Target, carboxymethylenebutenolidase: MGAYVTITGPDGEFQAYVATPNRPNGRALVVIQEIFGVNKVMRDLADVYAEQGYLAVVPDLFWRIQPGIDITDQTPEEWQKAFDYFGKFNVDTGIVDIQATIDYLQKTHQKVGAVGYCLGGLLAYLTATRTSITASVSYYGVGIQDRLAEVGPQTKPLLLHVASEDSFVNKDAQAAMKTGLSGQDHIHLYVYDGLDHAFARIGGQHYDAAGAALAHQRTIAFFDEHLS

Starting design, a 79-residue minibinder: MDSREFFRRLLDRVLRLFRRFFRRFRGGDRDEVMEELIRQLLELMEEADPEYRDQLRIIIQLILHFMRNLADRDDRRRR

Backbone model:
Amino acid sequence: MGAYVTITGPDGEFQAYVATPNRPNGRALVVIQEIFGVNKVMRDLADVYAEQGYLAVVPDLFWRIQPGIDITDQTPEEWQKAFDYFGKFNVDTGIVDIQATIDYLQKTHQKVGAVGYCLGGLLAYLTATRTSITASVSYYGVGIQDRLAEVGPQTKPLLLHVASEDSFVNKDAQAAMKTGLSGQDHIHLYVYDGLDHAFARIGGQHYDAAGAALAHQRTIAFFDEHLS
Amino acid sequence: MDSREFFRRLLDRVLRLFRRFFRRFRGGDRDEVMEELIRQLLELMEEADPEYRDQLRIIIQLILHFMRNLADRDDRRRR
């Protein structure tokens, strides 16, 4: 069970869910939302990282649209709202808000990682290319193939989990990501054969327990390497 | 009208189109409804300025994926 804090950025204040570890490991994470807001799935993910010792924070990135959006992927009505929220969402200001969240955490934690899912997977990639993050992890990020020009030697350590059968990240997009990211030793990409988009979303139609567990293990190992 | 306001109005048209075809999709020939929806969504995507085209493409893909997946879920519930 977590609490909320207020984060002050250059464009205003917004709320963030905070999962506090009982046994801190000295590290903090920005856990980056999907298109459903800071919902139960995202709060549960933050709590899982806190069980691993991380101070985990989920910034409300939809705050400019409406603070406190908290919906699920379970009904057509909620999906219609999510499409509208994503359409109104601005990626560039989203990264500004993620940087403000990093600044907040760096007041108490020297090493700050990011991990994001779907929309948050795109934002985790852009967090690695645009911010002061220490290391970043992307789960099935949408639209990364359209932003590959940003990658370079200055990109922070980055781990990507890619679903081979992802209906939003098709084979051409996956090939573009593999080629466009291959020139950087600090960027690692895993493909999960047979899995579809959102395979790590608990309660989702395409959730795969084995794939989610393997991806989580790789994520923790990656953070162990880069956040120590 | 600036580029952002134009895109917002275009997005509203996309969402209205989705809602209209979603109702038809549940009540009619799903393949024919999907084909017509795809055609109209692609026409709308061509109206978008380049800076918004990638975001609109993702939204359209989410809509189409949602409709196909919900149809599968509805079929299972009727069983």
């Amino acid at each position: 069970m977590g609490a909320y804090v207020t984060i002050t950025g250059p464009d205003g204040e917004f709320q963030a869910y905070v999962a506090t570890p009982n046994r801190p490991n000295g590290r903090a994470l920005v856990v980056i939302q999907e298109i459903f807001g800071v919902n139960k799935v995202m709060r549960d993910l933050a709590d899982v990282y806190a069980e691993q010792g991380y101070l985990a924070v989920v910034p409300d990135l939809f705050w400019r649209i409406q603070p406190g959006i908290d919906i699920t992927d379970q009904t057509p009505e909620e999906w219609q709202k999510a499409f509208d929220y994503f359409g109104k969402f601005n990626v560039d200001t989203g990264i500004v808000d993620i940087q403000a969240t990093i600044d907040y955490l760096q007041k108490t934690h020297q090493k700050v990682g990011a991990v994001g899912y779907c929309l948050g997977g795109l934002l985790a990639y852009l967090t690695a290319t645009r911010t002061s993050i220490t290391a970043s992890v992307s789960y099935y990020g949408v639209g990364i193939q359209d932003r590959l020009a940003e990658v370079g030697p200055q990109t922070k350590p980055l781990l990507l989990h890619v679903a081979s059968e992802d209906s939003f990240v098709n084979k051409d997009a996956q090939a573009a990501m593999k080629t466009g990211l291959s020139g950087q030793d600090h960027i690692h990409l895993y493909v999960y054969d047979g899995l579809d988009h959102a395979f790590a979303r608990i309660g989702g139609q395409h959730y795969d327990a084995a794939g989610a567990a393997l991806a989580h293990q790789r994520t923790i190992a990656f953070f162990d390497e880069h956040l120590s | 009208m600036d580029s952002r306001e134009f895109f917002r109005r275009l997005l509203d048209r996309v969402l209205r189109l989705f809602r209209r075809f979603f109702r038809r999709f549940r009540g009619g020939d799903r393949d024919e409804v999907m084909e017509e929806l795809i055609r109209q969504l692609l026409e709308l995507m061509e109206e978008a300025d380049p800076e918004y085209r990638d975001q609109l493409r993702i939204i359209i893909q989410l809509i189409l994926h949602f409709m196909r997946n919900l149809a599968d879920r509805d079929d299972r519930r009727r069983r």

The site centres on a target helix bearing Trp79, Phe83 and Phe86, with Val142, Asp146, Phe168 and Gln205 nearby. Binder helix 1 lies along that helix, while binder helix 3 meets both it and the neighbouring loops. Every structure and change in binding described here comes from computation, and none is measured in a laboratory.

## Design 1: F66Y and N69D

In binder helix 3, Phe66 rests on target Pro76, Trp79 and Phe83, and Asn69 on target Gln205. Is predicted binding better after F66Y and N69D, or not?

Prediction: Better, yes. This design becomes the current lead, carrying both replacements forward.

Tyr66 keeps target Pro76 and Trp79 but leaves Phe83. Asp69 hydrogen-bonds to target His206 and, through backbone, to Gln205. These bonds may outweigh its closeness to the negative target Asp196, although neither replacement is tested alone.

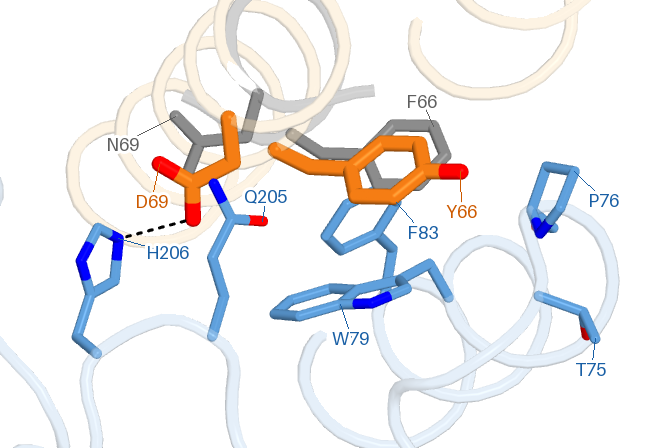
F66Y and N69D, with old side chains gray, new ones orange and target residues blue, including Pro76, Trp79, Gln205 and His206. In every panel, a dashed line is a polar contact in that particular model; the description keeps to bonds found in a majority of the models.

## Design 2: L62F and H65N

In binder helix 3, Leu62 touches target Phe83, Phe86 and Phe168, while His65 touches Phe168 and hydrogen-bonds to target Ser167. Do L62F and H65N reduce predicted affinity?

Prediction: No, affinity seems steady, and the lead stays.

Phe62 additionally reaches target Ile35 and Cys118, and Asn65 preserves the histidine's contacts. Both replacements could be neutral, or their effects could cancel.

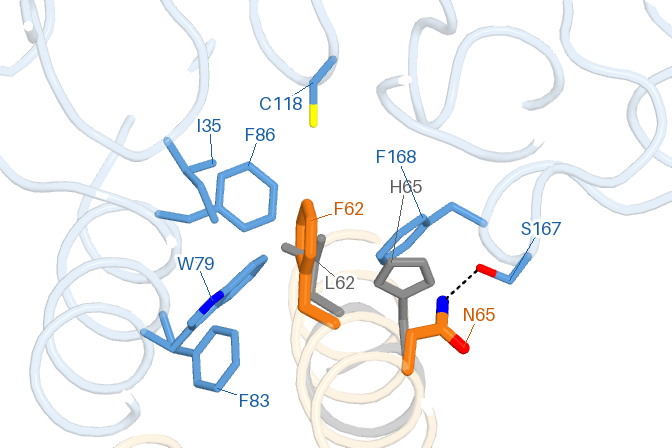
L62F and H65N with target Ile35, Phe83, Phe86, Cys118, Ser167 and Phe168.

## Design 3: R19H and H65Y

Arg19, in binder helix 1, lies against target Gln80, and binder His65 meets target Ser167 and Phe168. What do R19H and H65Y do to the modelled interaction?

Prediction: They loosen it, so neither is kept.

His19 hydrogen-bonds to target Gln80. Tyr65 moves to target Trp79, His197 and His206, bonding to the His197 backbone. Leaving Ser167 and Phe168 may cost more than this gains, but R19H could also contribute.

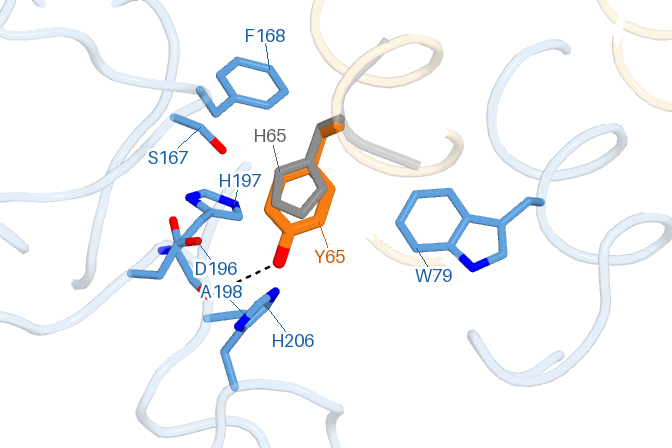
H65Y with target Trp79, Ser167, Phe168, His197 and His206.

## Design 4: R76A

Arg76, in binder helix 3, only grazes target Gln205. Does R76A bring about stronger predicted binding than the current lead's?

Prediction: No; binding roughly matches the lead, which stays.

Ala76 makes no lasting target contact. The arginine apparently contributes little from the rim.

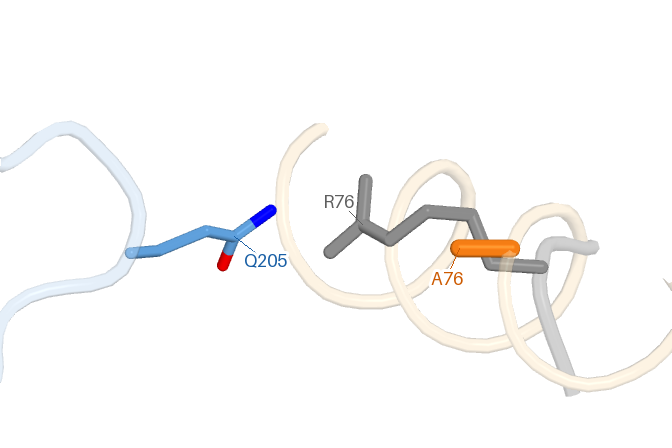
R76A with target Gln205.

## Design 5: R19Y and I58P

Binder Arg19 touches target Gln80, and Ile58, in binder helix 3, sits against target Phe86 and Val142. Do R19Y and I58P improve predicted binding?

Prediction: No, they make it far worse and are dropped.

Tyr19 still touches target Gln80, but Pro58 loses Val142. Binder Asp54 also leaves target Asp146, and binder Gln55 loses its bond to the target Phe86 backbone. Proline lacks the amide hydrogen a helix needs, so local distortion is plausible, though R19Y may share the blame.

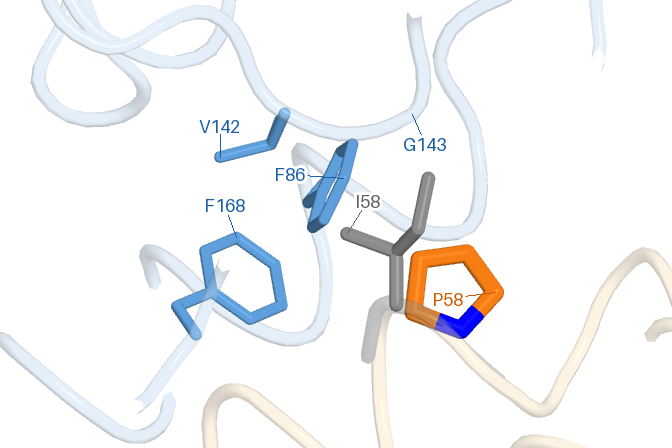
I58P with target Phe86, Val142, Gly143 and Phe168.

## Design 6: L15T and D69P

Leu15, in binder helix 1, covers target Phe83 and Asp84, while binder Asp69 bonds to target Gln205 and His206. Is predicted binding better after L15T and D69P, or not?

Prediction: Not. It is much worse, and the lead stays.

No reliable placement of the binder emerges. Threonine offers less nonpolar surface, and proline removes the carboxylate and may bend helix 3. Either could be responsible.

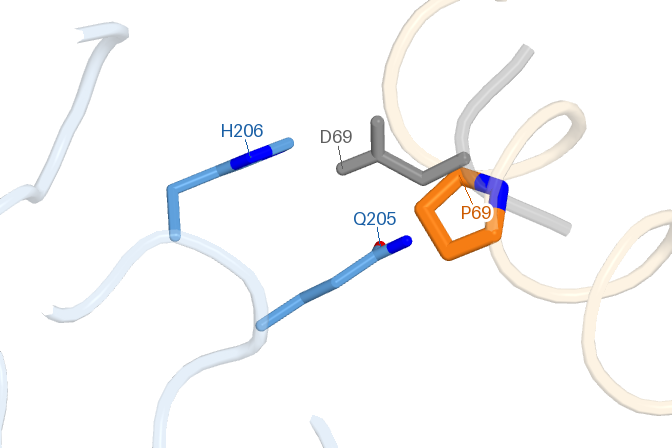
D69P with target Gln205 and His206.

## Design 7: L11E and R68Q

Leu11, in binder helix 1, lies over target Gly87, whereas Arg68, in binder helix 3, has no regular target partner. Do L11E and R68Q reduce predicted affinity?

Prediction: Yes, affinity seems to fall sharply, and both are discarded.

The binder's position is too uncertain to assign contacts. A charge is probably unwelcome against the flat surface a glycine leaves, but the effect of R68Q cannot be separated.

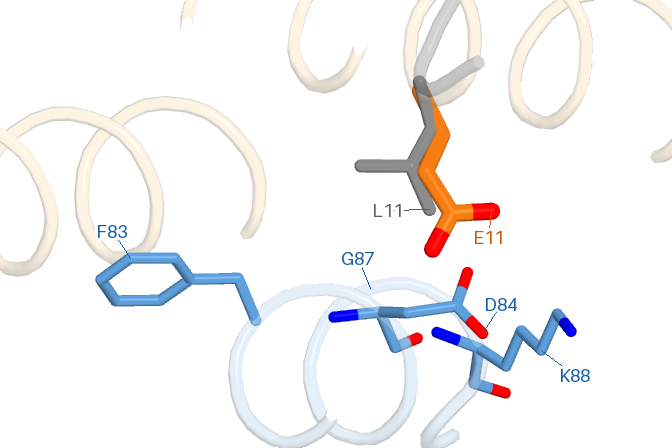
L11E with target Phe83, Asp84, Gly87 and Lys88.

## Design 8: D69E

Binder Asp69 nestles against target Gln205 and His206, hydrogen-bonding to both. What does D69E do to the modelled interaction?

Prediction: It loosens the interaction, so Asp69 stays.

Glu69 still bonds to both residues, but the backbone bond and packing with Gln205 disappear. Binder Ile58 also loses target Val142, and binder Gln61 loses target Phe168. With the charge unchanged, the extra length probably nudges helix 3 out of place.

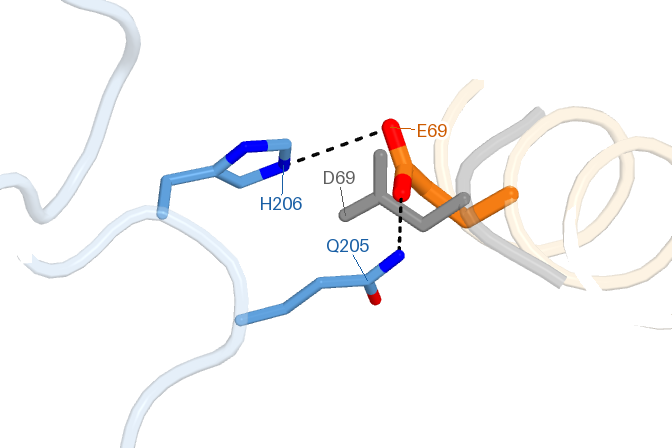
D69E with target Gln205 and His206.

## Design 9: R73A

Arg73, in binder helix 3, hydrogen-bonds to target Gln205. Does R73A bring about stronger predicted binding than the current lead's?

Prediction: No; binding is about level, and the lead stays.

Ala73 merely brushes target Gln205. The lost bond seems worth little, perhaps because water readily substitutes for it at the edge of an interface.

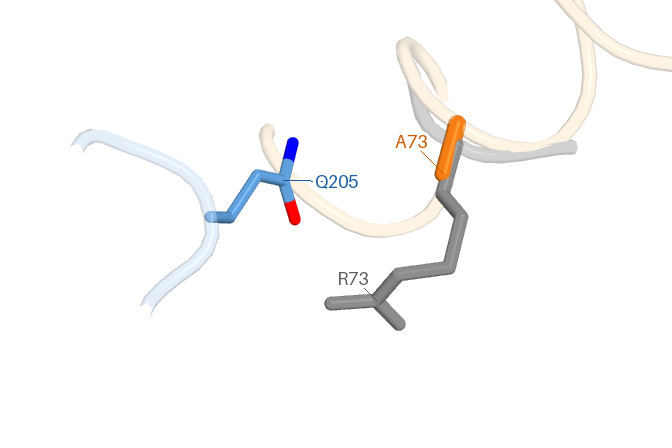
R73A with target Gln205.

## Design 10: F22H and Q55F

Phe22, in binder helix 1, rests on target Pro76. Gln55, in binder helix 3, touches target Phe86 and hydrogen-bonds to the backbone of Phe86 and Phe89. Do F22H and Q55F improve predicted binding?

Prediction: No, they make it far worse, and neither is kept.

The binder has no dependable modelled position. Phenylalanine cannot supply glutamine's side-chain bonds, and histidine is a more polar partner for proline, so both replacements are suspects.

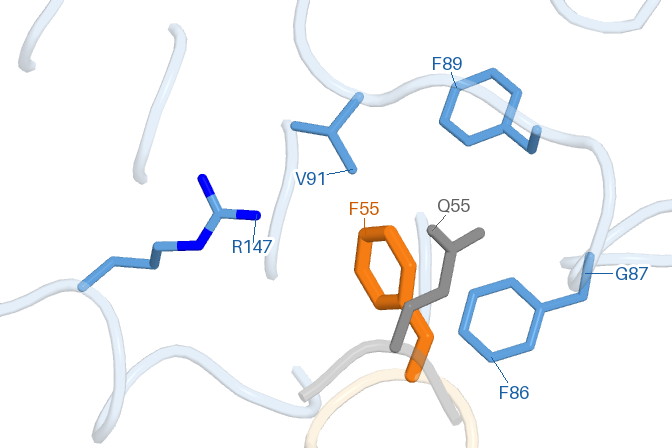
Q55F with target Phe86, Gly87, Phe89 and Arg147.

## Design 11: Y66M

Binder Tyr66 lies against target Pro76 and Trp79. Is predicted binding better after Y66M, or not?

Prediction: Not. It is worse, so Tyr66 stays.

Met66 touches target Trp79 and Phe83, leaving Pro76 to binder Leu70, while binder Gln61 loses target Phe168. A rigid ring probably suits this patch better than a flexible chain.

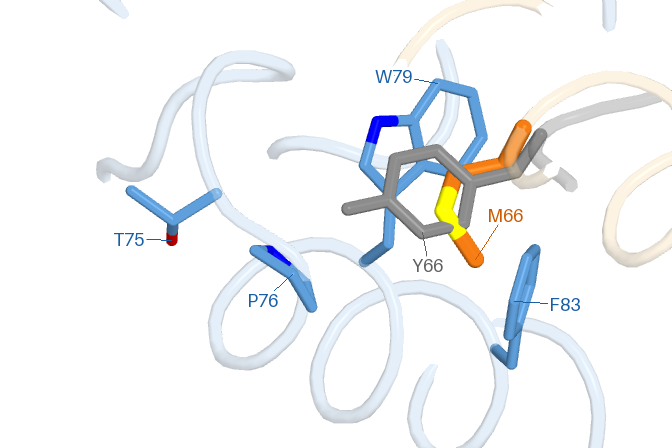
Y66M with target Pro76, Trp79 and Phe83.

## Design 12: Q55E and Q61E

Binder Gln55 bonds to the backbone of target Phe86 and Phe89, and Gln61, also in helix 3, leans on target Phe168. Do Q55E and Q61E reduce predicted affinity?

Prediction: Yes, affinity seems to drop steeply, and the lead stays.

No convincing bound arrangement is found. Charged glutamate cannot donate hydrogen bonds to backbone carbonyls, and it is costly to bury beside an aromatic ring. Either position could explain the loss.

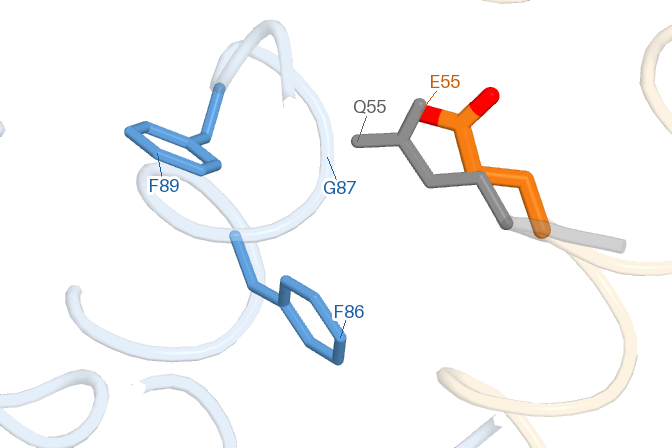
Q55E with target Phe86, Gly87 and Phe89.

## Design 13: D54E and I59L

In binder helix 3, Asp54 touches the similarly charged target Asp146, and Ile59 contacts target Phe86 and Gly87. What do D54E and I59L do to the modelled interaction?

Prediction: They tighten it greatly. This design becomes the current lead, with both replacements.

Glu54 remains beside target Asp146 but reaches Arg147 to form a salt bridge. Leu59 spans target Phe83 and Phe86. Binder Gln55 adds a bond to the target Gly87 backbone, and binder Leu62 reaches target Ile35, although binder Tyr66 leaves target Pro76. Charge pairing and a better nonpolar fit may both help.

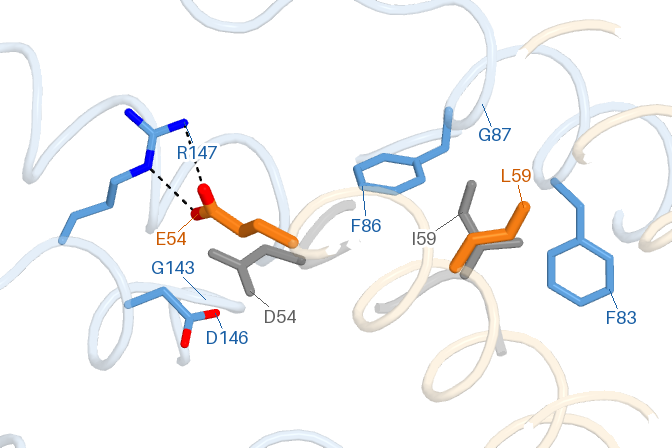
D54E and I59L with target Phe83, Phe86, Asp146 and Arg147.

## Design 14: L62V

Binder Leu62 now contacts target Ile35, Phe83 and Phe168. Does L62V bring about stronger predicted binding than the current lead's?

Prediction: No, binding weakens greatly, and valine is dropped.

Val62 falls short of target Ile35. Binder Ile58 and Gln61 lose target Phe168, and binder Gln55 no longer rests on target Phe86. Valine probably underfills the pocket, and it also favors helices less than leucine does.

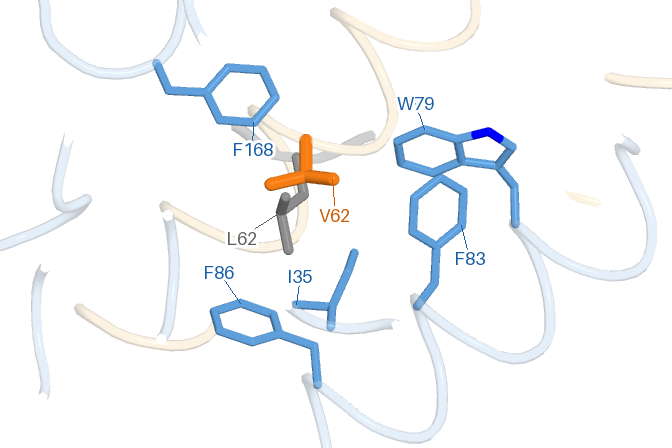
L62V with target Ile35, Phe83, Phe86 and Phe168.

## Design 15: Q55N and I63M

Binder Gln55 bonds to the backbone of target Phe86, Gly87 and Phe89, while Ile63, in binder helix 3, touches target Phe83. Do Q55N and I63M improve predicted binding?

Prediction: No, they make it far worse, and the lead stays.

Asn55 and Met63 keep the same partners as their predecessors, so the contacts do not explain the loss.

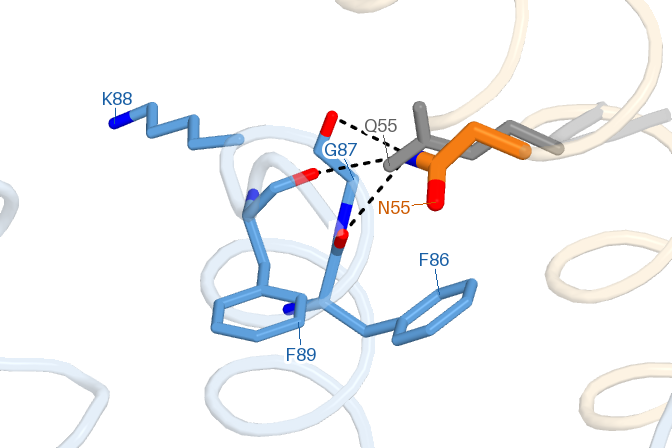
Q55N with target Phe86, Gly87, Lys88 and Phe89.

## Design 16: L62F

Binder Leu62 sits among target Ile35, Phe83 and Phe168. Is predicted binding better after L62F, or not?

Prediction: Better, yes. This design becomes the current lead.

Phe62 keeps those partners and adds target Phe86 and Cys118, probably filling the pocket more completely. Binder Gln61 gains a bond to the target Phe168 backbone, and binder Tyr66 regains target Pro76. In design 2, the same replacement gives no net predicted gain, perhaps because H65N offsets it or because Glu54 and Leu59 are absent.

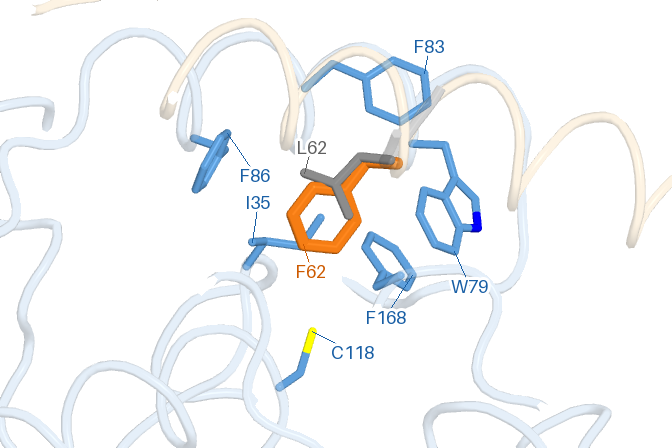
L62F with target Ile35, Phe83, Phe86, Cys118 and Phe168.

## What the predictions favor

Design 16 is the best overall. It carries D54E, I59L, L62F, F66Y and N69D, has a confidently modelled interface, and is predicted to bind far better than the start.

Its sequence: MDSREFFRRLLDRVLRLFRRFFRRFRGGDRDEVMEELIRQLLELMEEADPEYREQLRILIQFILHYMRDLADRDDRRRR

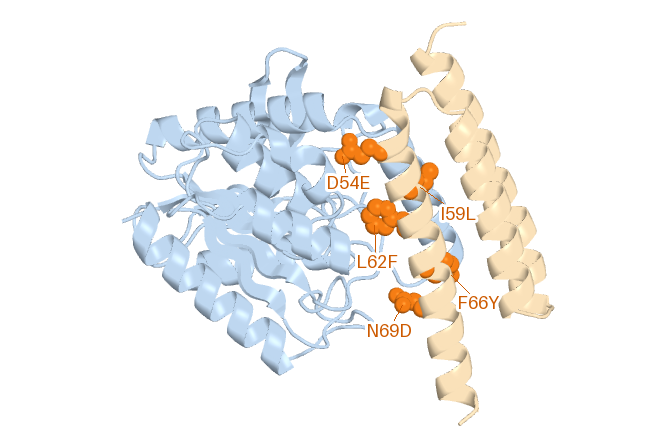
The final complex, with the target pale blue, the binder pale orange and side chains that differ from the start as orange spheres.

The predictions favor a nonpolar centre on binder helix 3: a large ring at 62 among target Ile35, Phe83, Phe86, Cys118 and Phe168, flanked by Ile58, Leu59 and Ile63, with an aromatic at 66 against target Trp79. From helix 1, binder Leu11, Leu15, Phe18 and Phe22 cover the target helix, though none is tested alone.

Around this centre, polar side chains seem to need the proper reach. The best design has Glu54 paired with target Arg147, Gln55 and Gln61 bonding to target backbone, His65 at target Ser167, and the short Asp69 at target Gln205 and His206. Binder Arg73 and Arg76 each appear dispensable.

Single replacements argue against valine at binder position 62, methionine at 66 and glutamate at 69. Paired replacements suggest, less directly, avoiding proline in helix 3, polar residues on the nonpolar face of helix 1, tyrosine at 65 and the loss of Gln55.